Nanobody design against a bacterial HEPN domain-containing protein

Target sequence: MDDLSRQWAERAQYDLDTADAMFKAERHLYVLFCCQQAVEKALKAVIVKKTGELPPRIHNLLRLAETAGMQSSEEQIDLFTKLSAYYIQTCYPEEIMAAGAGTTPELAREALGRTERTVKWVLSILQ

Starting nanobody, numbered sequentially along the chain: QVQLQESGGGLVQPGGSLRLSCAASGTISSINIMGWYRQAPGKERELVASIIGVDYTYYAESVEGRFTISRDNVKNTLYLQMNSLKPEDTAMYYCRDHFYGSWGQGTQVTVSS

Modelled complex:
């Protein structure tokens, strides 16, 4: 199970690196998608570490954080909520009726920075 | 950009029900990410429920099965139906728009016999 937890953590970092690459490529919607994936996988790494079992097959970051036993700050809850919405928007644009304007560079940069700090915090639990 | 005003709080006996409303005005985002938070005396503010779009909801474990979040996009109003209220639900309840980060002023819910 340490190996499986480590694999999830490595995949979380890979998605974070991918988010940075998408930002440089000006693919800002996918910056947010990759940020959501990075947090999801970091939380799943913690769940595997604590339970020794496969993580749940869900994408809801608030539920995953609760399952991981994390005491999320207001700032982290805000990020998880926003990233969940961006994930839904990317996969199911009709469900949110998202504006056609898309994602701004400022929104993507903010999300990337907050996600980087949050992933670091989540993965620090594995230390 | 968005202004939020809660209403519907009050004093209720254990086992009772209340329905909170949050009226939104001003600039409202097309990404409808809203939530209800609560803060009991001496405790940190906690997320109670959130809704994304029409039906993507989250509930804190402590309220799941008893509380229901919903919205009316025509009236730009967010609701929290609170059933089977317990003394531990006593708190100031706040509405939040997650896109703009805006908070309402809060409405007090007190559950006591």
């Amino acid at each position: 199970m340490d190996d499986l937890s480590r694999q999830w953590a490595e995949r979380a970092q890979y998605d974070l690196d991918t988010a940075d690459a998408m930002f440089k490529a000006e693919r800002h919607l996918y910056v947010l998608f990759c940020c959501q994936q990075a947090v999801e996988k970091a939380l799943k790494a913690v769940i595997v570490k604590k339970t020794g079992e496969l993580p749940p097959r869900i994408h809801n970051l608030l539920r995953l954080a609760e399952t991981a036993g994390m005491q999320s700050s207001e700032e982290q809850i805000d990020l998880f909520t926003k990233l969940s919405a961006y994930y839904i928007q990317t996969c199911y644009p009709e469900e949110i009726m998202a504006a056609g304007a898309g994602t701004t560079p400022e929104l993507a940069r903010e999300a990337l920075g907050r996600t980087e700090r949050t992933v670091k915090w989540v993965l620090s639990i594995l230390q | 950009q968005v202004q939020l005003q809660e209403s519907g709080g009050g004093l209720v006996q254990p086992g009772g029900s209340l329905r909170l409303s949050c009226a939104a005005s001003g600039t409202i985002s097309s990404i409808n990410i809203m939530g209800w938070y609560r803060q009991a005396p001496g405790k940190e503010r906690e997320l109670v429920a959130s809704i994304i779009g029409v039906d993507y909801t989250y509930y804190a474990e402590s309220v799941e099965g008893r509380f229901t979040i919903s919205r009316d996009n025509v009236k730009n109003t967010l609701y929290l139906q609170m059933n089977s209220l317990k003394p531990e639900d006593t708190a100031m309840y706040y509405c939040r728009d997650h896109f703009y980060g805006s908070w309402g002023q809060g409405t007090q819910v007190t559950v006591s016999s």

All structures and binding outcomes here are computed, and none has been tested in an experiment.

Candidate 1. What do Ile33Val, Ile52Thr and Tyr59Arg do to the starting nanobody, the first baseline? Prediction: The candidate is a poorer predicted binder. Two isoleucines shrink and an aromatic ring gives way to a positive charge, but neither design docks reliably, so contacts cannot explain the result.

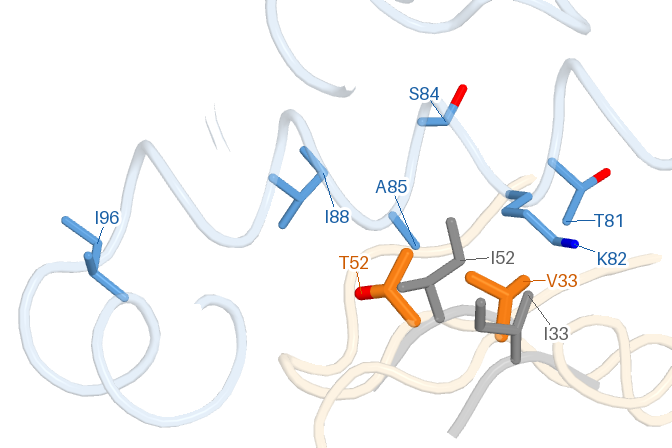
Ile52Thr and Ile33Val near target Thr81, Ala85 and Ile88, with old side chains gray, new ones orange and target residues blue. Dashes in these pictures mark polar contacts in a single prediction; the text goes by what most predictions agree on, which may be fewer bonds.

Candidate 2. How does Ile31Tyr, in CDR1, fare alone? Prediction: It is computed to be unfavorable. Tyrosine offers a broad ring and a hydroxyl, yet the nanobody's placement remains too uncertain to assign either a partner.

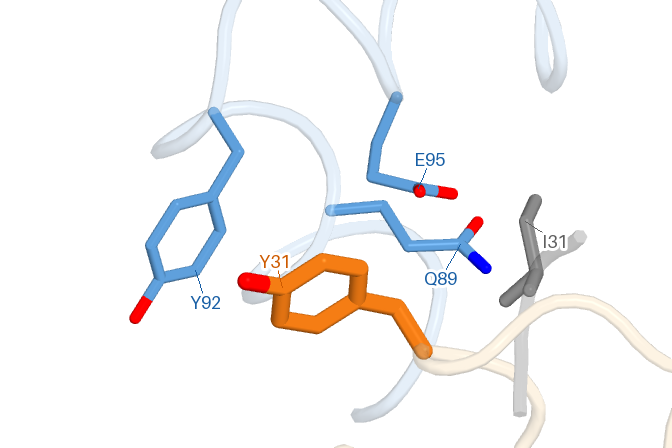
Ile31Tyr near target Gln89, Tyr92 and Glu95, with the old binder laid onto the new pose.

Candidate 3. What follows from Gly101Asp in CDR3? Prediction: The modelled interface deteriorates. Aspartate adds a negative charge and restricts a flexible backbone, but without a dependable pose the cause is unclear.

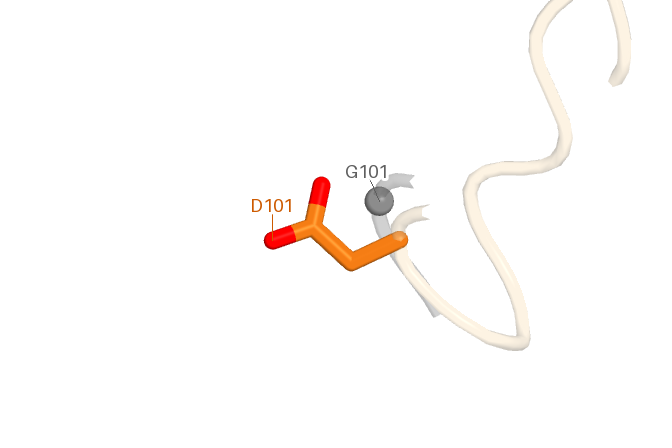
Gly101Asp, with the old binder laid onto the new pose and no target residue close enough to draw.

Candidate 4. What is the joint effect of Ser30Asn, Ile33Phe and Tyr56Ile? Prediction: The nanobody is less likely to bind, by the model. CDR1 gains bulk and CDR2 loses a ring. Docking is still unresolved, and no single replacement can be blamed.

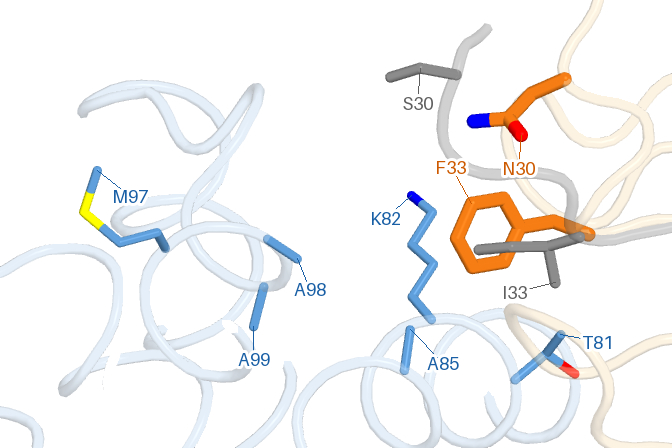
Ile33Phe and Ser30Asn near target Thr81, Lys82, Ala85 and Ala98.

Candidate 5. How does Ile52Lys, in CDR2, compare with the baseline? Prediction: It is predicted to be damaging. No trustworthy contacts emerge. Both designs with a more polar residue at 52 have fallen behind, which tentatively suggests a preference for a hydrophobic side chain.

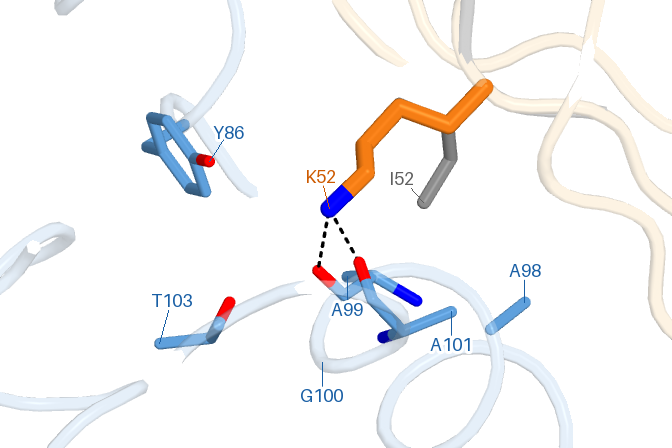
Ile52Lys near target Tyr86, Ala98 and Ala99, with the old binder laid onto the new pose.

Candidate 6. What happens with Tyr56Ser in CDR2? Prediction: The modelled interface improves, and this becomes the baseline. A defined pose appears, with the binder's Ile33 against target Lys82 and Ala85, His98 at target Asp78 and Thr81, and Tyr58 against target Leu62 and Arg63. Ser56 itself makes no lasting contact, so the benefit seems indirect, perhaps from easier seating of the loop.

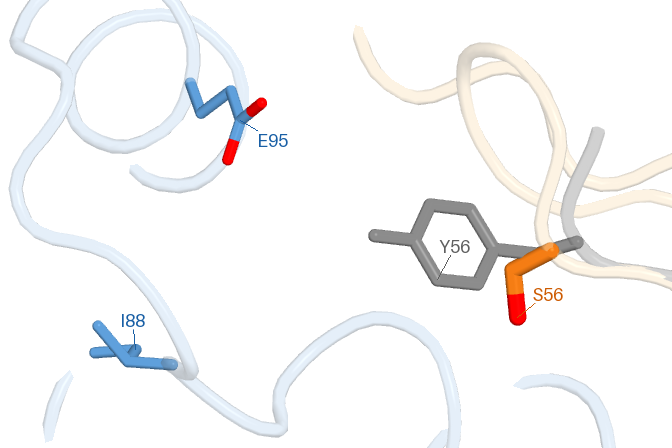
Tyr56Ser near target Ile88 and Glu95.

Candidate 7. How does the Ser56 baseline respond to Ser30Asn, Ile31Tyr and Phe99Met? Prediction: The result is a much poorer predicted binder, with no settled pose. In the baseline, Ile31 rests on target Tyr86, while Ser30 grazes target Ala98 and Phe99 grazes target Lys82. Disturbing any of these contacts could be responsible.

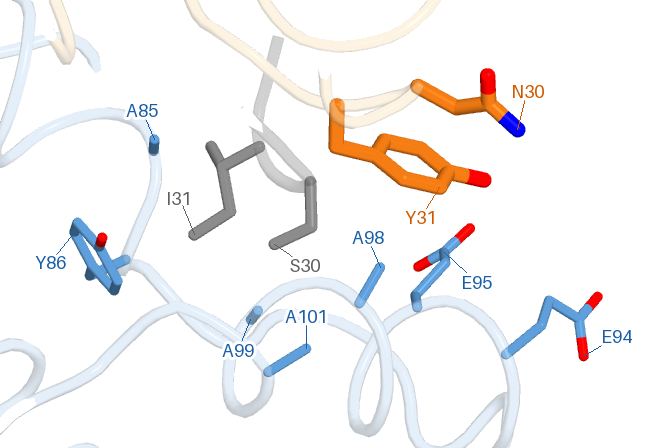
Ile31Tyr and Ser30Asn near target Tyr86, Glu95 and Ala98, with the candidate laid onto the baseline pose.

Candidate 8. What do Tyr58Arg, Tyr59Glu and Phe99Tyr do together? Prediction: The modelled interface deteriorates sharply, and docking becomes uncertain. Tyr58 normally lies against target Leu62 and Arg63 and hydrogen-bonds to target Glu66, while the backbone of Tyr59 bonds to target Arg63. Arginine at 58 would trade a flat packing surface for a positive charge near another arginine. That is a plausible cost, though the other replacements may contribute.

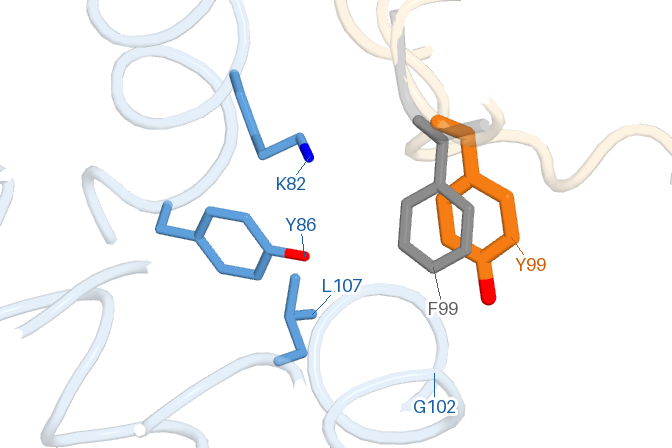
Phe99Tyr near target Lys82, Tyr86 and Leu107, with the candidate laid onto the baseline pose.

Candidate 9. What comes of pairing Ser30Asn with Gly101Asp? Prediction: The pair is computed to be strongly unfavorable, and the pose is no longer reliable. Ser30 only brushes target Ala98 in the baseline and Gly101 has no regular partner, so lost contacts explain little. Altered loop shape is one possibility.

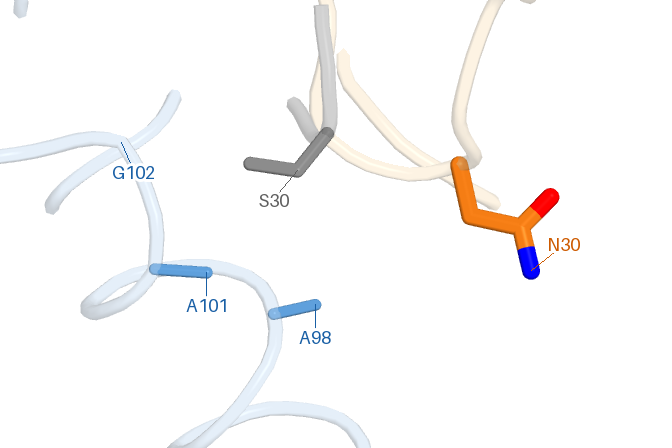
Ser30Asn near target Ala98, Ala101 and Gly102, with the candidate laid onto the baseline pose.

Candidate 10. How do Ile33Thr, His98Leu and Phe99Leu fare? Prediction: Binding becomes far less likely, by the model, and no clear placement survives. Threonine offers less hydrophobic surface where Ile33 meets target Lys82 and Ala85. Leucine at 98 has neither histidine's ring to lay on target Thr81 nor its hydrogen bond to target Asp78, and position 99 also loses a ring. These effects cannot be separated.

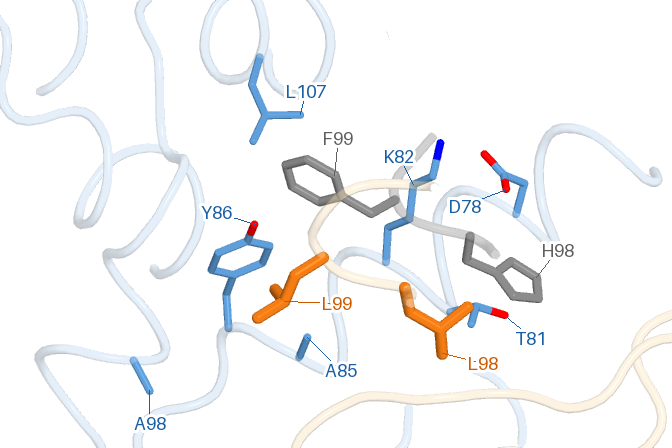
His98Leu and Phe99Leu near target Asp78, Thr81, Lys82 and Tyr86.

Candidate 11. What does Phe99Met do by itself? Prediction: It is predicted to be severely damaging. Phe99 makes only a glancing contact with target Lys82, yet with flexible methionine the nanobody no longer docks dependably. The ring may support CDR3 in this baseline in a way the contacts do not reveal.

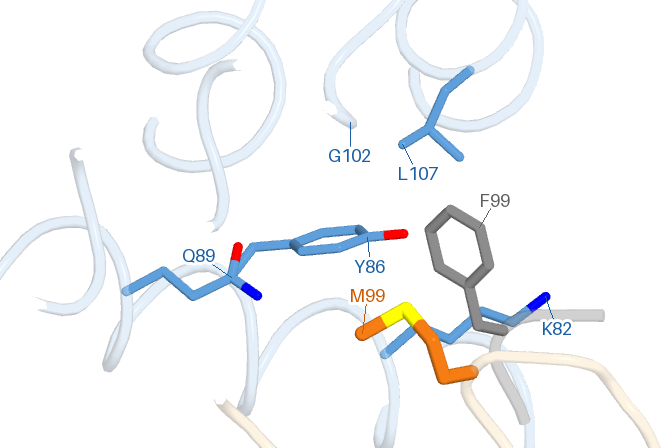
Phe99Met near target Lys82, Tyr86 and Leu107.

Candidate 12. What is the effect of Ile33Val, Gly53Leu and Ser56Tyr? Prediction: This is a poorer predicted binder, although it keeps a defined pose. Val33 only skims target Thr81 and Ala85, where Ile33 packs against target Lys82 and Ala85. Leu53 brushes target Ile88 and Glu95. The restored Tyr56 packs against target Ile88 and Tyr92 and hydrogen-bonds to the latter. Tyrosine can therefore fit at 56, but added contacts do not guarantee a better design.

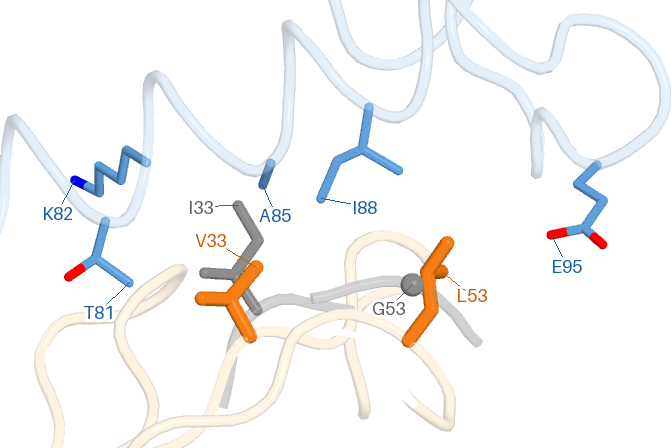
Ile33Val and Gly53Leu near target Thr81, Ala85, Ile88 and Glu95.

Candidate 13. How does His98Phe combine with Phe99Met? Prediction: The combination is predicted to be advantageous and joins Ser56 in the baseline. Phe98 gives up histidine's hydrogen bond and packs against target Asp78 and Thr81, while Met99 lightly contacts target Tyr86 and Leu107. Elsewhere, the binder's Tyr58 gains packing on target Glu66, its Glu61 no longer crowds that like charge, and its Leu47 leaves target Leu62. Only Phe98 separates this design from candidate 11, so it is what makes Met99 workable, perhaps by laying a larger nonpolar face on the helix.

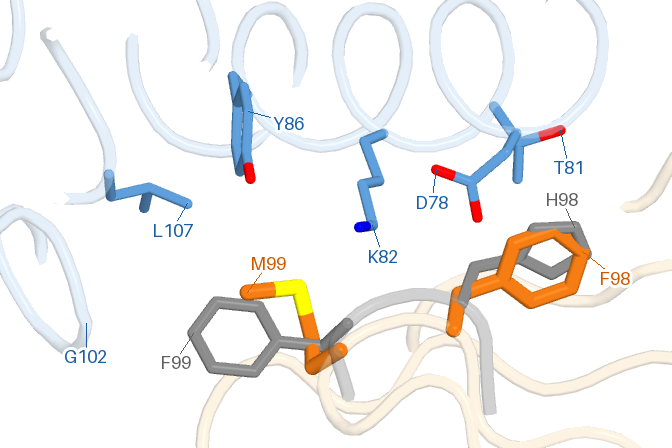
His98Phe and Phe99Met near target Asp78, Thr81, Lys82 and Tyr86.

Candidate 14. What follows from Ile31Pro, Tyr58Asn and Phe98Tyr? Prediction: The modelled interface deteriorates greatly, leaving the pose in doubt. Proline constrains CDR1 where Ile31 meets target Tyr86. Asparagine is probably too short to replace Tyr58 across target Leu62, Arg63 and Glu66, and Tyr98 adds a hydroxyl to the ring packed on target Asp78 and Thr81. Any of the three could matter.

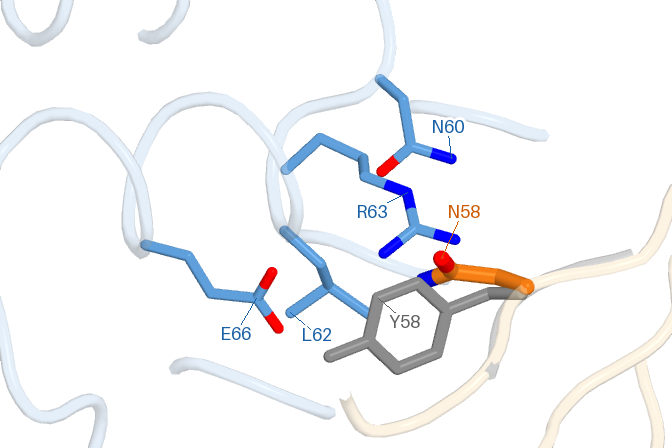
Tyr58Asn near target Asn60, Leu62, Arg63 and Glu66, with the candidate laid onto the baseline pose.

Candidate 15. How do the adjacent replacements Tyr58Asp and Tyr59Phe fare? Prediction: They are computed to be highly unfavorable, and the nanobody loses its defined placement. Tyr59 has only marginal contact with target Arg63, so suspicion falls on Asp58, which removes a well-packed ring and could repel target Glu66. Designs with arginine, asparagine or aspartate at 58 all lose the pose, suggesting that the ring matters, although none tests it alone.

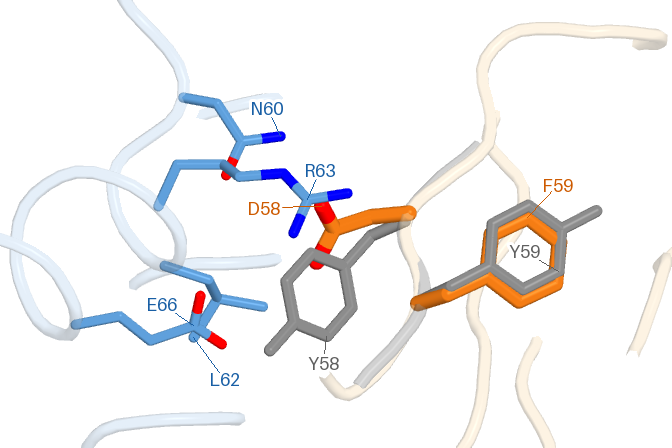
Tyr58Asp and Tyr59Phe near target Leu62, Arg63 and Glu66, with the candidate laid onto the baseline pose.

Candidate 16. What happens when Ile33Ala accompanies the reversions Phe98His and Met99Phe? Prediction: The nanobody is less likely to bind, by the model. The pose shifts, and Ala33 only grazes target Thr81 and Ala85 in place of isoleucine's packing. His98 regains its hydrogen bond to target Asp78, Phe99 rests on target Tyr86, and the binder's Trp103 reaches target Glu74. However, Tyr58 loses its hydrogen bond to target Glu66, and the binder's Glu61 again approaches that negative charge. These costs may outweigh the gains.

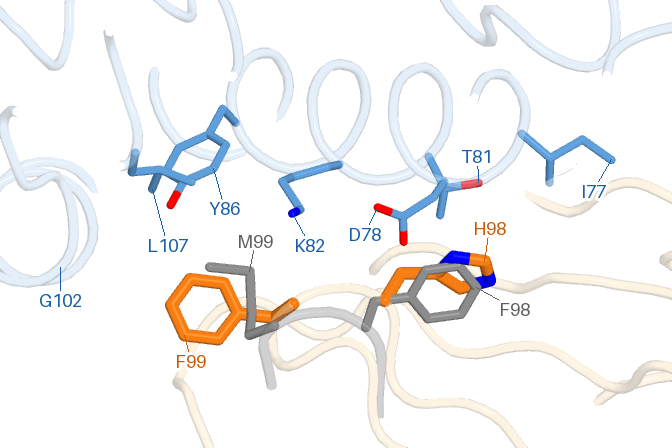
Phe98His and Met99Phe near target Asp78, Thr81, Lys82 and Tyr86.

Candidate 17. What do Ile31Tyr, Ile33Ala and Gly101Asp do together? Prediction: The candidate is a much better predicted binder and becomes the baseline. In a shifted pose, Tyr31 packs on target Glu95 instead of Tyr86, Ala33 lightly touches target Thr81 and Ala85, and the previously unengaged position 101 forms a salt bridge with target Lys82, despite lying near the negative target Asp78. The binder's Tyr37 packs on and hydrogen-bonds to target Glu74, and Ser56 bonds to target Asn60. Lost are the salt bridges from binder Arg45 to target Glu74 and binder Glu64 to target Arg63, along with Tyr58's hydrogen bond. Each replacement has appeared in a losing design, so the gain probably depends on the combination and its surroundings. The small alanine may allow the repositioning, but that is not isolated.

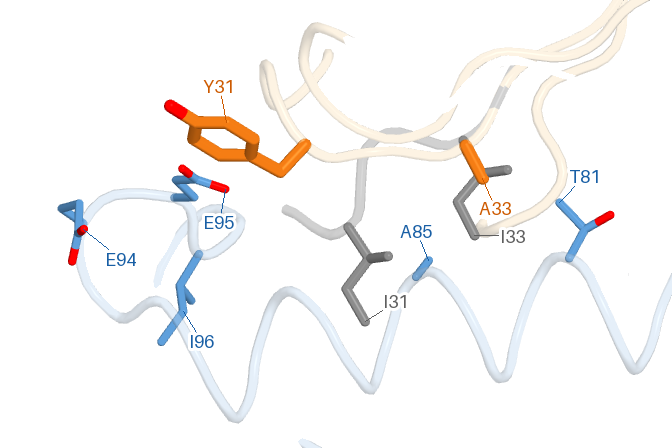
Ile31Tyr and Ile33Ala near target Thr81, Ala85 and Glu95, with the old binder laid onto the new pose.

Candidate 18. What is the effect of Ser29Thr, Tyr31Gly and Tyr59Phe? Prediction: They are predicted to be tolerated, with essentially no change, and the baseline stays. Position 29 remains out of contact, and either ring at 59 just brushes target Glu66. Gly31 gives up the packing on target Glu95, and Phe98 loses its packing on target Asp78. Those two contacts, and the hydroxyl at 59, therefore appear dispensable.

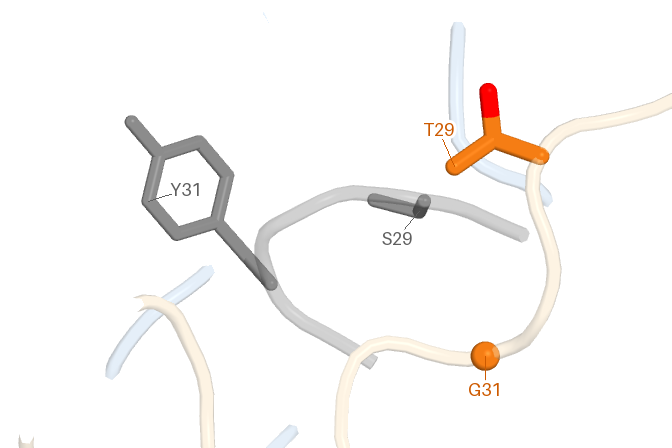
Tyr31Gly and Ser29Thr, with the old binder laid onto the new pose and no target residue close enough to draw.

The best design is candidate 17, a far better predicted binder than the start, with a confidently modelled interface. It carries Ile31Tyr, Ile33Ala, Tyr56Ser, His98Phe, Phe99Met and Gly101Asp: QVQLQESGGGLVQPGGSLRLSCAASGTISSYNAMGWYRQAPGKERELVASIIGVDSTYYAESVEGRFTISRDNVKNTLYLQMNSLKPEDTAMYYCRDFMYDSWGQGTQVTVSS

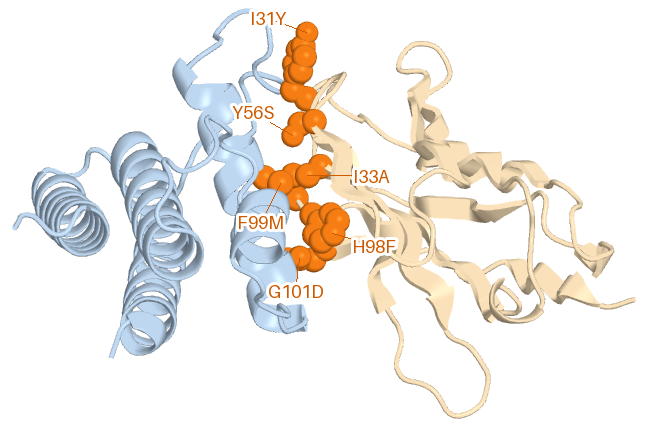
The final complex, with the target pale blue, the binder pale orange and side chains that differ from the start as orange spheres.

For this target, the predictions favor hydrophobic coverage of the helical stretch from Ile77 to Ile88. The binder's Phe98 covers target Ile77, Asp78 and Thr81, Met99 covers target Lys82, Ala85 and Tyr86, Ile52 covers target Thr81, Ser84, Ala85 and Ile88, and framework Leu47 meets target Ile77. Nearby, they favor an aromatic Tyr58 against target Leu62.

Polar partners complete the modelled interface. The binder's Arg96 forms salt bridges with target Glu74 and Asp78, and Asp101 with target Lys82, each despite a nearby like charge. Tyr37 hydrogen-bonds to target Glu74, and the small Ser56 to target Asn60. Positions 37, 47 and 96 are never varied, so their importance rests on contacts alone. In the final pose, alanine suffices at 33, while 29, 31 and 59 appear forgiving.

The predictions argue against Met99 paired with His98 and, less firmly, against charged or short polar residues at 58, polar residues at 52, and Asn30, which appears only in losing combinations. They also favor judging replacements in context, since one that is damaging alone can belong to the best predicted binder once its neighbors change.